Engineer: The target is an N-acetyltransferase from Bacillota, possibly one domain of it: MNEIQHIDKQFIIGEIEHPKAFLSYFESGDKEISIDHTVVSPELRGQGIAKQLVDEAVKYAKAHDLKIVPICSYVRKVIEATPEYHDVLVK

The starting nanobody, numbered sequentially along its chain, is: EVQLVESGGGLVQPGGSLRLSCAASGSDTIPLSGAWYRQAPGKGRELVAGINDGGNTVYADSVKGRFTISRDNAKNTLYLQMNSLRPEDTAVYYCAFLFQRRGTLVARYYWGQGTLVTVSS

Computed backbone of the complex, before any changes:
């Protein structure tokens, strides 16, 4: 079970001081965030952790009426491949 | 400890150019992404441009085609080339960097103090 915490403009799996994975964003305008990084520790790779972080970020964006600019190429790929996420995508 | 120092602001006529720099100093950190924001008097802070460690960029619509963000990883420096400046570009420009602490996945955003750009005849 991977509880995701939202703090400090990041979605984090693991303890805040000992993260196992994170997705970071910065606020890029009124009602817009830009997702710049997704990082998963080597021991957790291959378990869908990065996708879980993207899903949580999209859920947050929808709940707060935000759009997403996927600077991170992994996030862009996931959002583009997921039609139900297209309504939060910027370009 | 990471410190960001912006430079390159000043007074310029409409249509002119300026190049902003943001030099980062510090050890035991890994630079991940950088961005330039601006805040005009009486307005909120808005993104101007962002760039990640892979070179992927984002620009505000109001600056597309006029501004270029870039970075020099060897110098840990973020740049903003501003061309065809307009009076509405007048603002305090702030750089921001996301740094990861070496040996961990702890990452933090750091902000500079800002540099004033005034576009006026």
């Amino acid at each position: 079970m991977n509880e995701i915490q939202h703090i400090d403009k990041q979605f984090i799996i693991g303890e805040i001081e000992h993260p196992k994975a994170f997705l970071s964003y910065f606020e890029s305008g009124d009602k817009e965030i830009s997702i710049d990084h997704t990082v998963v520790s080597p021991e957790l790779r291959g378990q869908g952790i990065a996708k879980q972080l993207v899903d949580e970020a999209v859920k947050y964006a929808k709940a707060h009426d935000l759009k997403i600019v996927p600077i991170c190429s992994y996030v862009r790929k996931v959002i583009e491949a997921t039609p139900e996420y297209h309504d939060v995508l910027v370009k | 400890e990471v410190q960001l120092v912006e430079s390159g602001g000043g007074l310029v006529q409409p249509g002119g150019s300026l190049r902003l720099s943001c030099a980062a100093s510090g050890s035991d950190t890994i630079p991940l992404s950088g961005a330039w924001y601006r805040q005009a008097p009486g307005k909120g802070r808005e993104l101007v441009a962002g760039i990640n460690d892979g070179g992927n960029t984002v620009y505000a619509d109001s600056v597309k085609g006029r501004f270029t963000i870039s970075r020099d990883n060897a110098k840990n420096t973020l740049y903003l080339q501003m061309n065809s400046l307009r009076p509405e570009d007048t603002a305090v420009y702030y750089c921001a960097f996301l740094f990861q602490r070496r040996g961990t996945l702890v990452a933090r955003y750091y902000w500079g103090q800002g540099t004033l750009v005034t576009v006026s005849s």

Analyst: All structures and effects here come from comparing computed models, not from measurement.

Engineer: What do p.Ser33Asp in CDR1 and p.Tyr109Leu in CDR3 do?

Analyst: They are predicted to be damaging, so the starting design remains the running best. Binder Ser33 and Tyr109 both hydrogen-bond to target Asp36, and the tyrosine also lies against target Lys9, Tyr25 and Phe26. The variant has no reliable pose. Placing one carboxylate beside another may cause repulsion, but neither edit is isolated.

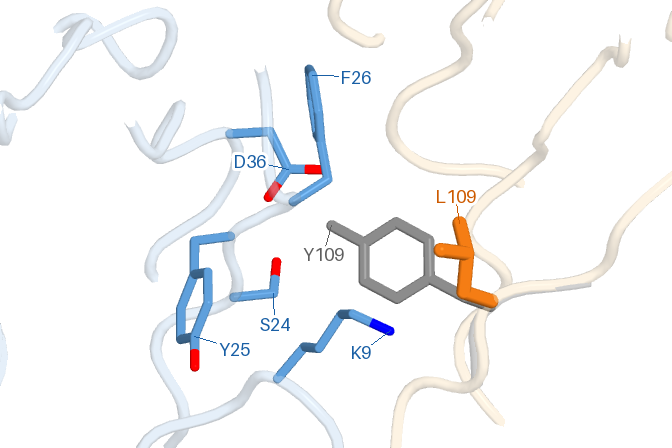
The p.Tyr109Leu edit, laid onto the earlier design's pose near target Tyr25, Phe26 and Asp36, with the old side chain gray, the new one orange and target residues blue. These views use one predicted model apiece and draw its polar contacts as dashes; only those that persist from model to model count as bonds in the text.

Engineer: What about p.Gly50Arg in CDR2 with p.Leu105Tyr in CDR3?

Analyst: That pair is computed to be unfavorable. Binder Gly50 grazes target Phe26, while Leu105 nestles among target Pro19, Lys20, Phe22, Val39 and Ser41. Either larger replacement might crowd the interface, though the modelled complex is too uncertain to tell.

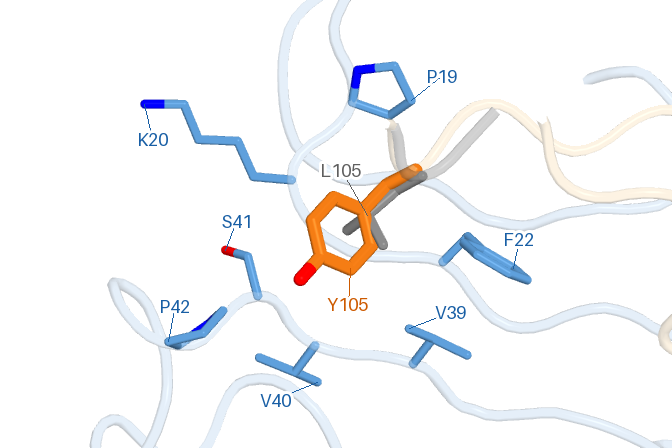
The p.Leu105Tyr edit beside target Pro19, Phe22 and Val39.

Engineer: And p.Asp53Ser in CDR2 with p.Gln100Met in CDR3?

Analyst: This variant is predicted to be advantageous and becomes the running best. Binder Asp53 merely rests against target His37, whereas serine hydrogen-bonds to it. Methionine packs against target Phe22, which glutamine only brushes, and its nonpolar chain plausibly suits that ring. Either edit could offset the lost salt bridge between binder Arg108 and target Asp8.

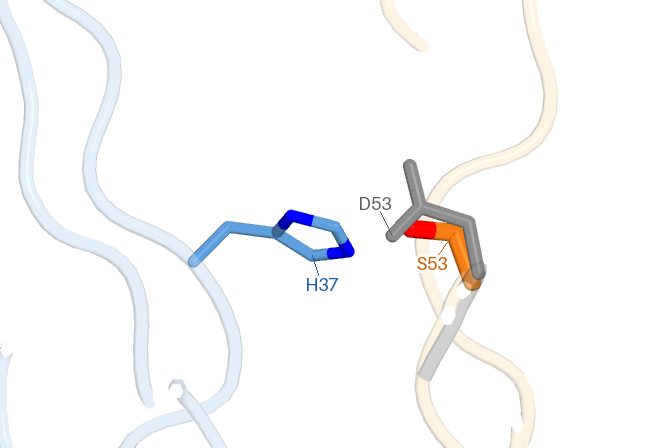
The p.Asp53Ser edit beside target His37.

Engineer: How do p.Leu105Gln and p.Ala107Ser, both in CDR3, compare?

Analyst: They are predicted to be severely damaging. Binder Leu105 and Ala107 both contact target Phe22, and the alanine's backbone bonds to target Gln10. With no dependable pose for the variant, I can only infer that two polar replacements suit this largely hydrophobic patch poorly.

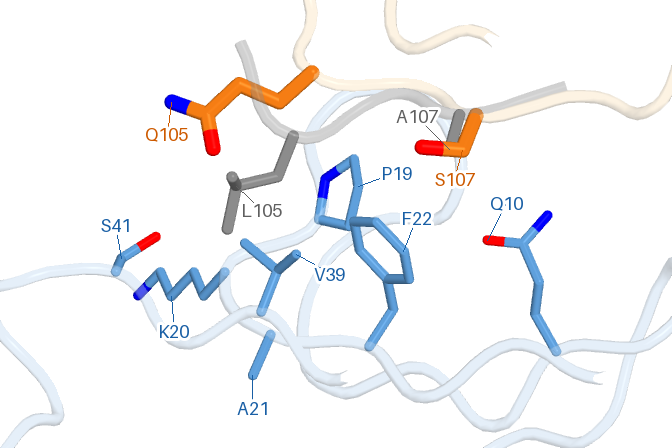
The p.Leu105Gln and p.Ala107Ser edits near target Gln10, Pro19 and Phe22.

Engineer: What follows from p.Gly54Glu in CDR2 and p.Val106Lys in CDR3?

Analyst: The result is computed to be favorable, and both edits enter the running best. Binder Gly54 has no lasting contact, but glutamate hydrogen-bonds to the side chain and backbone of target Ser73. Lysine retains valine's packing against target Glu17 and Pro19, adding a salt bridge to Glu17 and a bond to the target's Ile16 backbone. Its long stem and charged tip seem to suit this acidic loop.

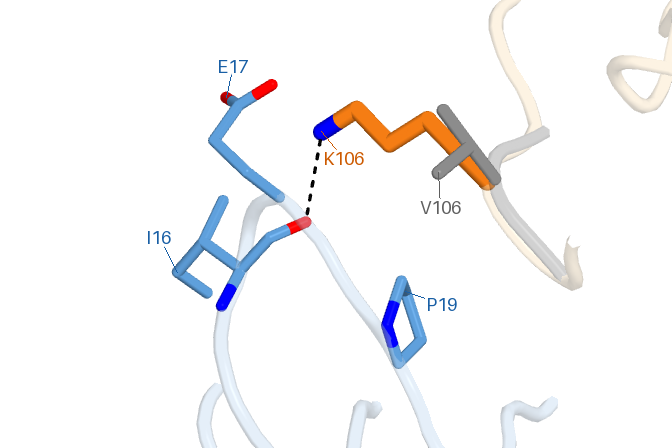
The p.Val106Lys edit beside target Ile16, Glu17 and Pro19.

Engineer: Suppose CDR3 takes p.Leu105Trp and p.Arg108Ala?

Analyst: They are predicted to be tolerated, without displacing the running best. Tryptophan gives up leucine's contacts with target Pro19, Lys20 and Phe22, keeps Val39 and Ser41, and reaches Pro42, so a large ring can apparently find other packing. Binder residue 108 only skims target Gln10 as either arginine or alanine.

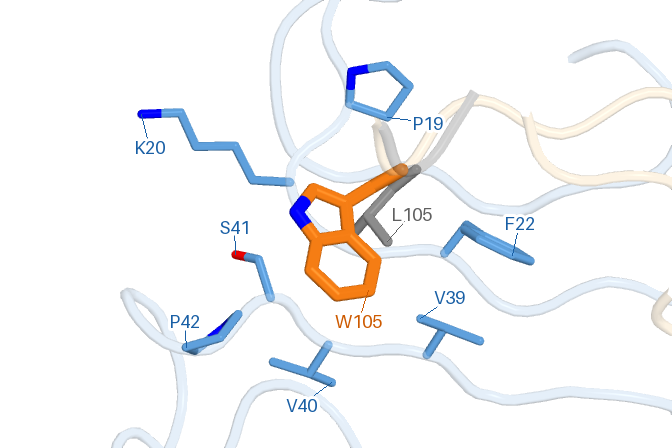
The p.Leu105Trp edit near target Val39, Ser41 and Pro42.

Engineer: How about p.Glu54Ser with p.Tyr109Phe?

Analyst: The computed effect is neutral, and neither is kept. Serine loses the bonds to target Ser73. Phenylalanine loses tyrosine's bonds to target Tyr25 and Asp36 and its packing on Phe26. Meanwhile, a bond to target His37 passes from binder Leu32 to Ser33. The lost contacts appear dispensable.

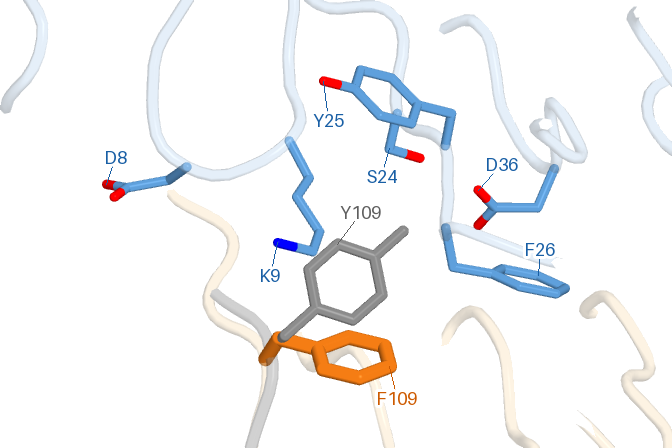
The p.Tyr109Phe edit near target Tyr25, Phe26 and Asp36.

Engineer: And p.Glu54Val with p.Lys106Asn?

Analyst: Together they are computed to be strongly unfavorable. Valine makes no bonds to target Ser73, and the short, neutral asparagine hardly reaches target Ile16, Glu17 or Pro19. Since the previous variant manages without the Ser73 bonds, losing lysine's contacts is the likelier cause, although valine may carry its own cost.

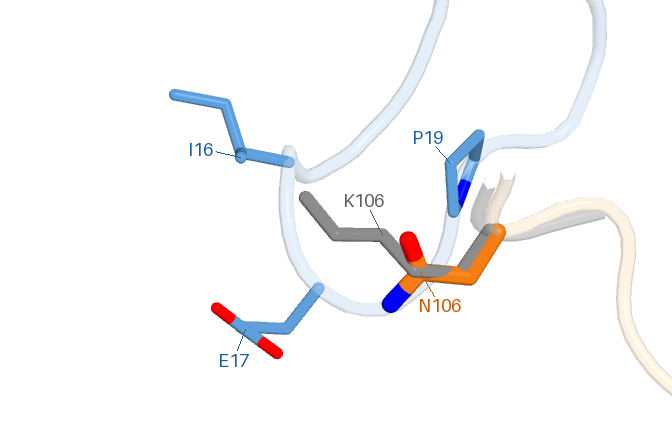
The p.Lys106Asn edit beside target Ile16, Glu17 and Pro19.

Engineer: What happens with p.Thr29Tyr in CDR1 and p.Tyr109Met?

Analyst: The pair is predicted to be advantageous and joins the running best. Binder residue 29 has no persistent target contact before or after, and methionine drops the contacts Tyr109 makes with target Tyr25, Phe26 and Asp36. The contacts don't explain this gain.

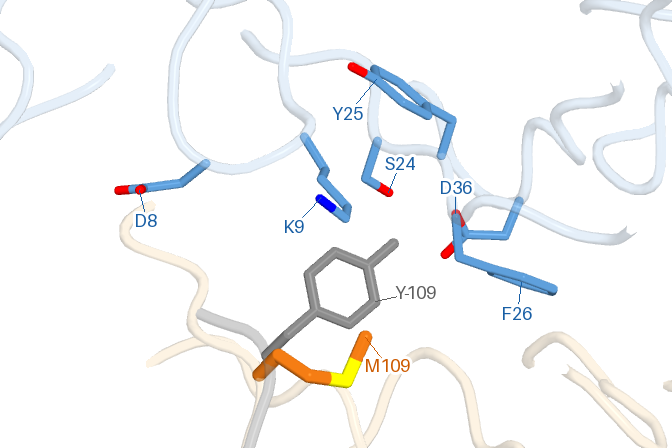
The p.Tyr109Met edit near target Tyr25, Phe26 and Asp36.

Engineer: Where do p.Leu32Ile and p.Ser33Tyr in CDR1 leave the design?

Analyst: They are predicted to be very damaging. Binder Leu32 sits against target Phe22 and His37, and Ser33 bonds to target Asp36. The variant cannot be placed with confidence. Tyrosine may be too big for serine's space, or isoleucine's earlier branch may disturb the packing.

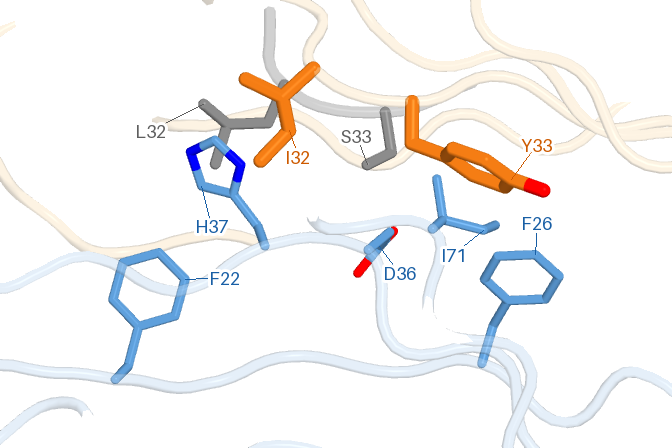
The p.Ser33Tyr and p.Leu32Ile edits near target Phe22, Asp36 and His37.

Engineer: What of p.Leu105His with p.Ala107Val?

Analyst: This variant is computed to be highly unfavorable. Histidine keeps most of leucine's packing and adds bonds to target Ser41 and the Pro19 backbone. Valine still touches target Phe22 but loses the backbone bond to Gln10. Elsewhere, binder Lys106 leaves target Pro19, and binder Thr104 meets target His18. The new bonds may not repay the cost of burying a polar ring.

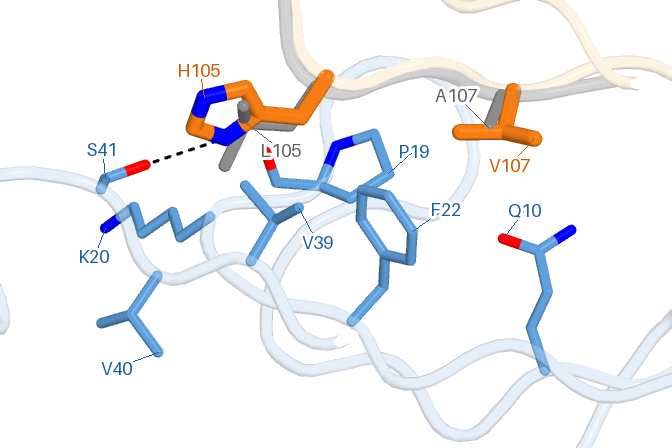
The p.Leu105His and p.Ala107Val edits near target Gln10, Pro19, Phe22 and Ser41.

Engineer: And p.Leu32Tyr with p.Glu54Gln?

Analyst: A strongly damaging effect is predicted. Tyrosine stays against target His37 but loses Phe22, and glutamine only grazes target Ser73. Binder Ser53 gains a backbone bond to target His37. With the Ser73 bonds seemingly optional, I suspect the ring fits poorly at binder position 32.

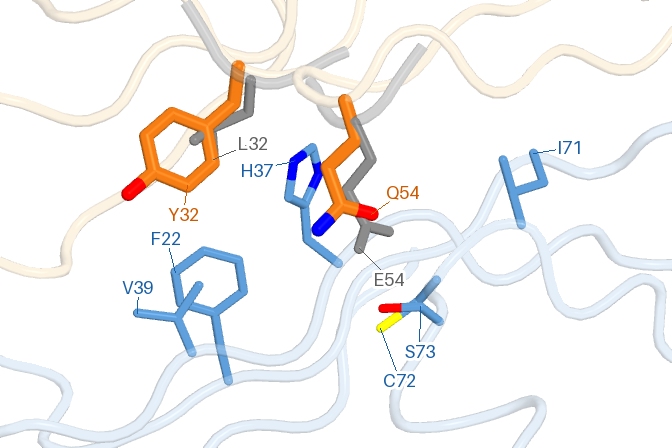
The p.Leu32Tyr and p.Glu54Gln edits near target Phe22, His37 and Ser73.

Engineer: How do p.Leu98Asn and p.Ala107Thr in CDR3 fare?

Analyst: They are predicted to be tolerated, and the running best stands. Asparagine sheds only leucine's faint contacts with target Ser24 and Asp36. Threonine, like alanine, bonds to target Gln10 and packs on Phe22, which may explain the small effect. Binder Leu32 slips off target Phe22, so that contact alone seems inessential.

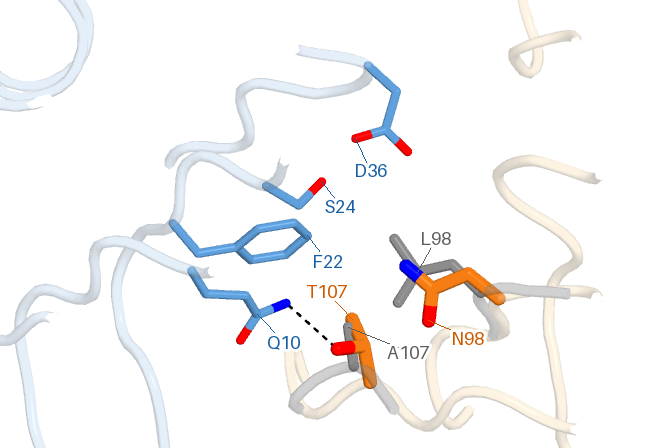
The p.Ala107Thr and p.Leu98Asn edits near target Gln10, Phe22, Ser24 and Asp36.

Engineer: What do p.Gly50Trp and p.Leu98Phe bring?

Analyst: They are computed to be unfavorable. Both residues start with marginal contacts. Tryptophan now presses on target Phe26, Asp36 and Ile71, and phenylalanine on target Gln10, Phe22 and Ser24. However, binder Ser33 and Asn52 lose their hydrogen bonds to target Asp36. The added bulk probably pries these polar partners apart.

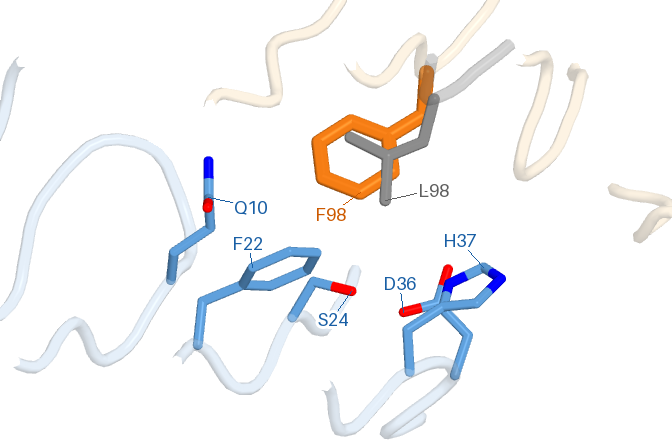
The p.Leu98Phe edit near target Gln10, Phe22 and Ser24.

Engineer: What about p.Lys106Arg with p.Ala107Ile?

Analyst: The variant is predicted to be tolerated and is not carried forward. Arginine preserves the salt bridge to target Glu17, though not lysine's other contacts, suggesting that charge matters most. Isoleucine packs on target Gln10 and Phe22 without the backbone bond, and binder Leu32 again leaves Phe22. Room for isoleucine points to histidine as the trouble in the earlier His105 and Val107 binder.

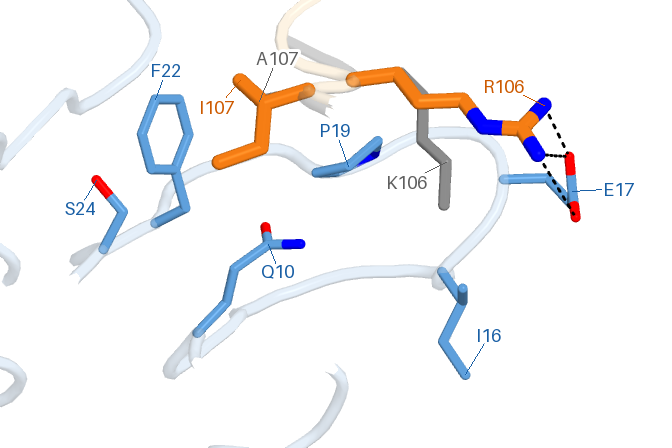
The p.Lys106Arg and p.Ala107Ile edits near target Gln10, Glu17 and Phe22.

Engineer: And p.Asn56Phe with p.Val58Phe in CDR2?

Analyst: These are predicted to be severely damaging. Binder Phe56 touches target Ile71 and Arg76, but its ring cannot replace asparagine's bond to the Ile71 backbone. Binder Phe58 keeps valine's contacts with target Val69 and Ile71 while losing Phe26. Either the missing bond or crowding could be responsible.

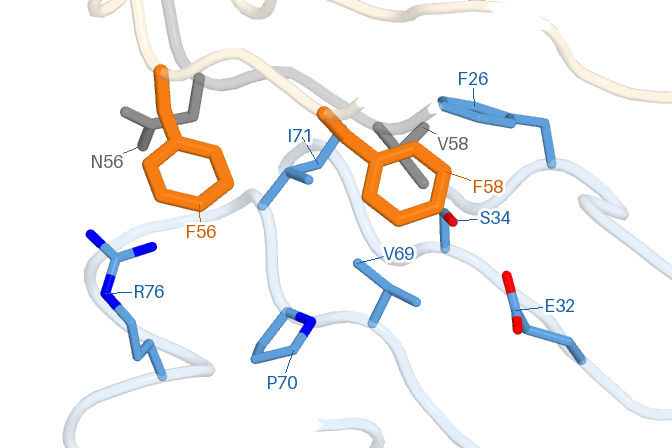
The p.Val58Phe and p.Asn56Phe edits near target Phe26, Val69, Ile71 and Arg76.

Engineer: How does p.Leu105Lys with p.Lys106Ser turn out?

Analyst: It is computed to be unfavorable. Lysine at 105 only brushes target Pro19, Phe22 and Ser41. Serine touches target Glu17 but cannot form the salt bridge, and binder Thr104 picks up target His18. Losing both hydrophobic packing and charge pairing probably accounts for the decline.

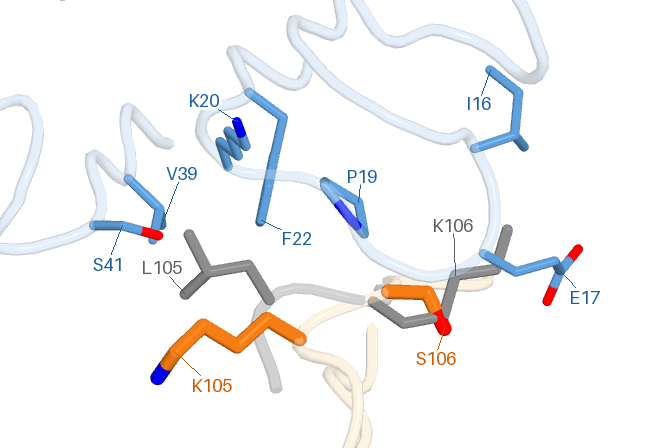
The p.Leu105Lys and p.Lys106Ser edits near target Glu17, Pro19 and Phe22.

Engineer: Which design is best overall?

Analyst: The one carrying p.Thr29Tyr, p.Asp53Ser, p.Gly54Glu, p.Gln100Met, p.Val106Lys and p.Tyr109Met. It is predicted to be strongly advantageous over the start, with a confidently modelled interface.

Its sequence is: EVQLVESGGGLVQPGGSLRLSCAASGSDYIPLSGAWYRQAPGKGRELVAGINSEGNTVYADSVKGRFTISRDNAKNTLYLQMNSLRPEDTAVYYCAFLFMRRGTLKARMYWGQGTLVTVSS

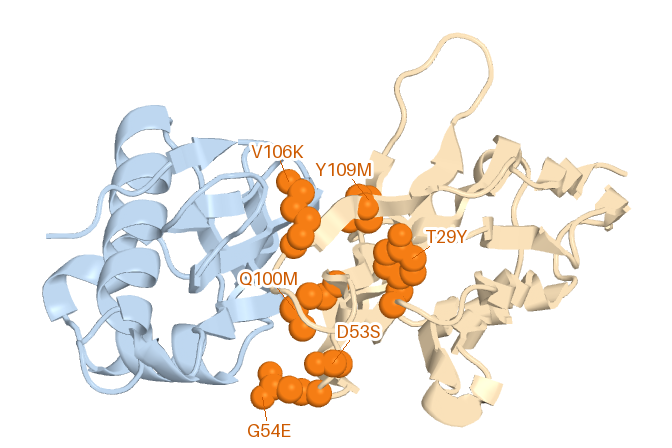
The final complex, with the target pale blue, the binder pale orange and side chains that differ from the start as orange spheres.

Engineer: What does this target want from a binder?

Analyst: The edits come in pairs, so individual preferences are inferences. The predictions favor nonpolar coverage around target Phe22 by binder Leu32, Met100, Leu105 and Ala107, with a positive residue at 106 facing target Glu17. Position 105 accepts tryptophan, and 107 accepts threonine or isoleucine.

They also favor small polar binder residues: Ser33 and Asn52 at target Asp36, Ser53 at His37, and Asn56 at the Ile71 backbone. Binder Val58 and framework Leu47 cover target Phe26. The bonds from binder Glu54 and the original Tyr109 look optional.

The predictions argue against polar or charged residues at binder position 105, losing the charge at 106, an acid at 33, and added bulk at 32, 33, 50, 56 or 58, even where it creates new contacts.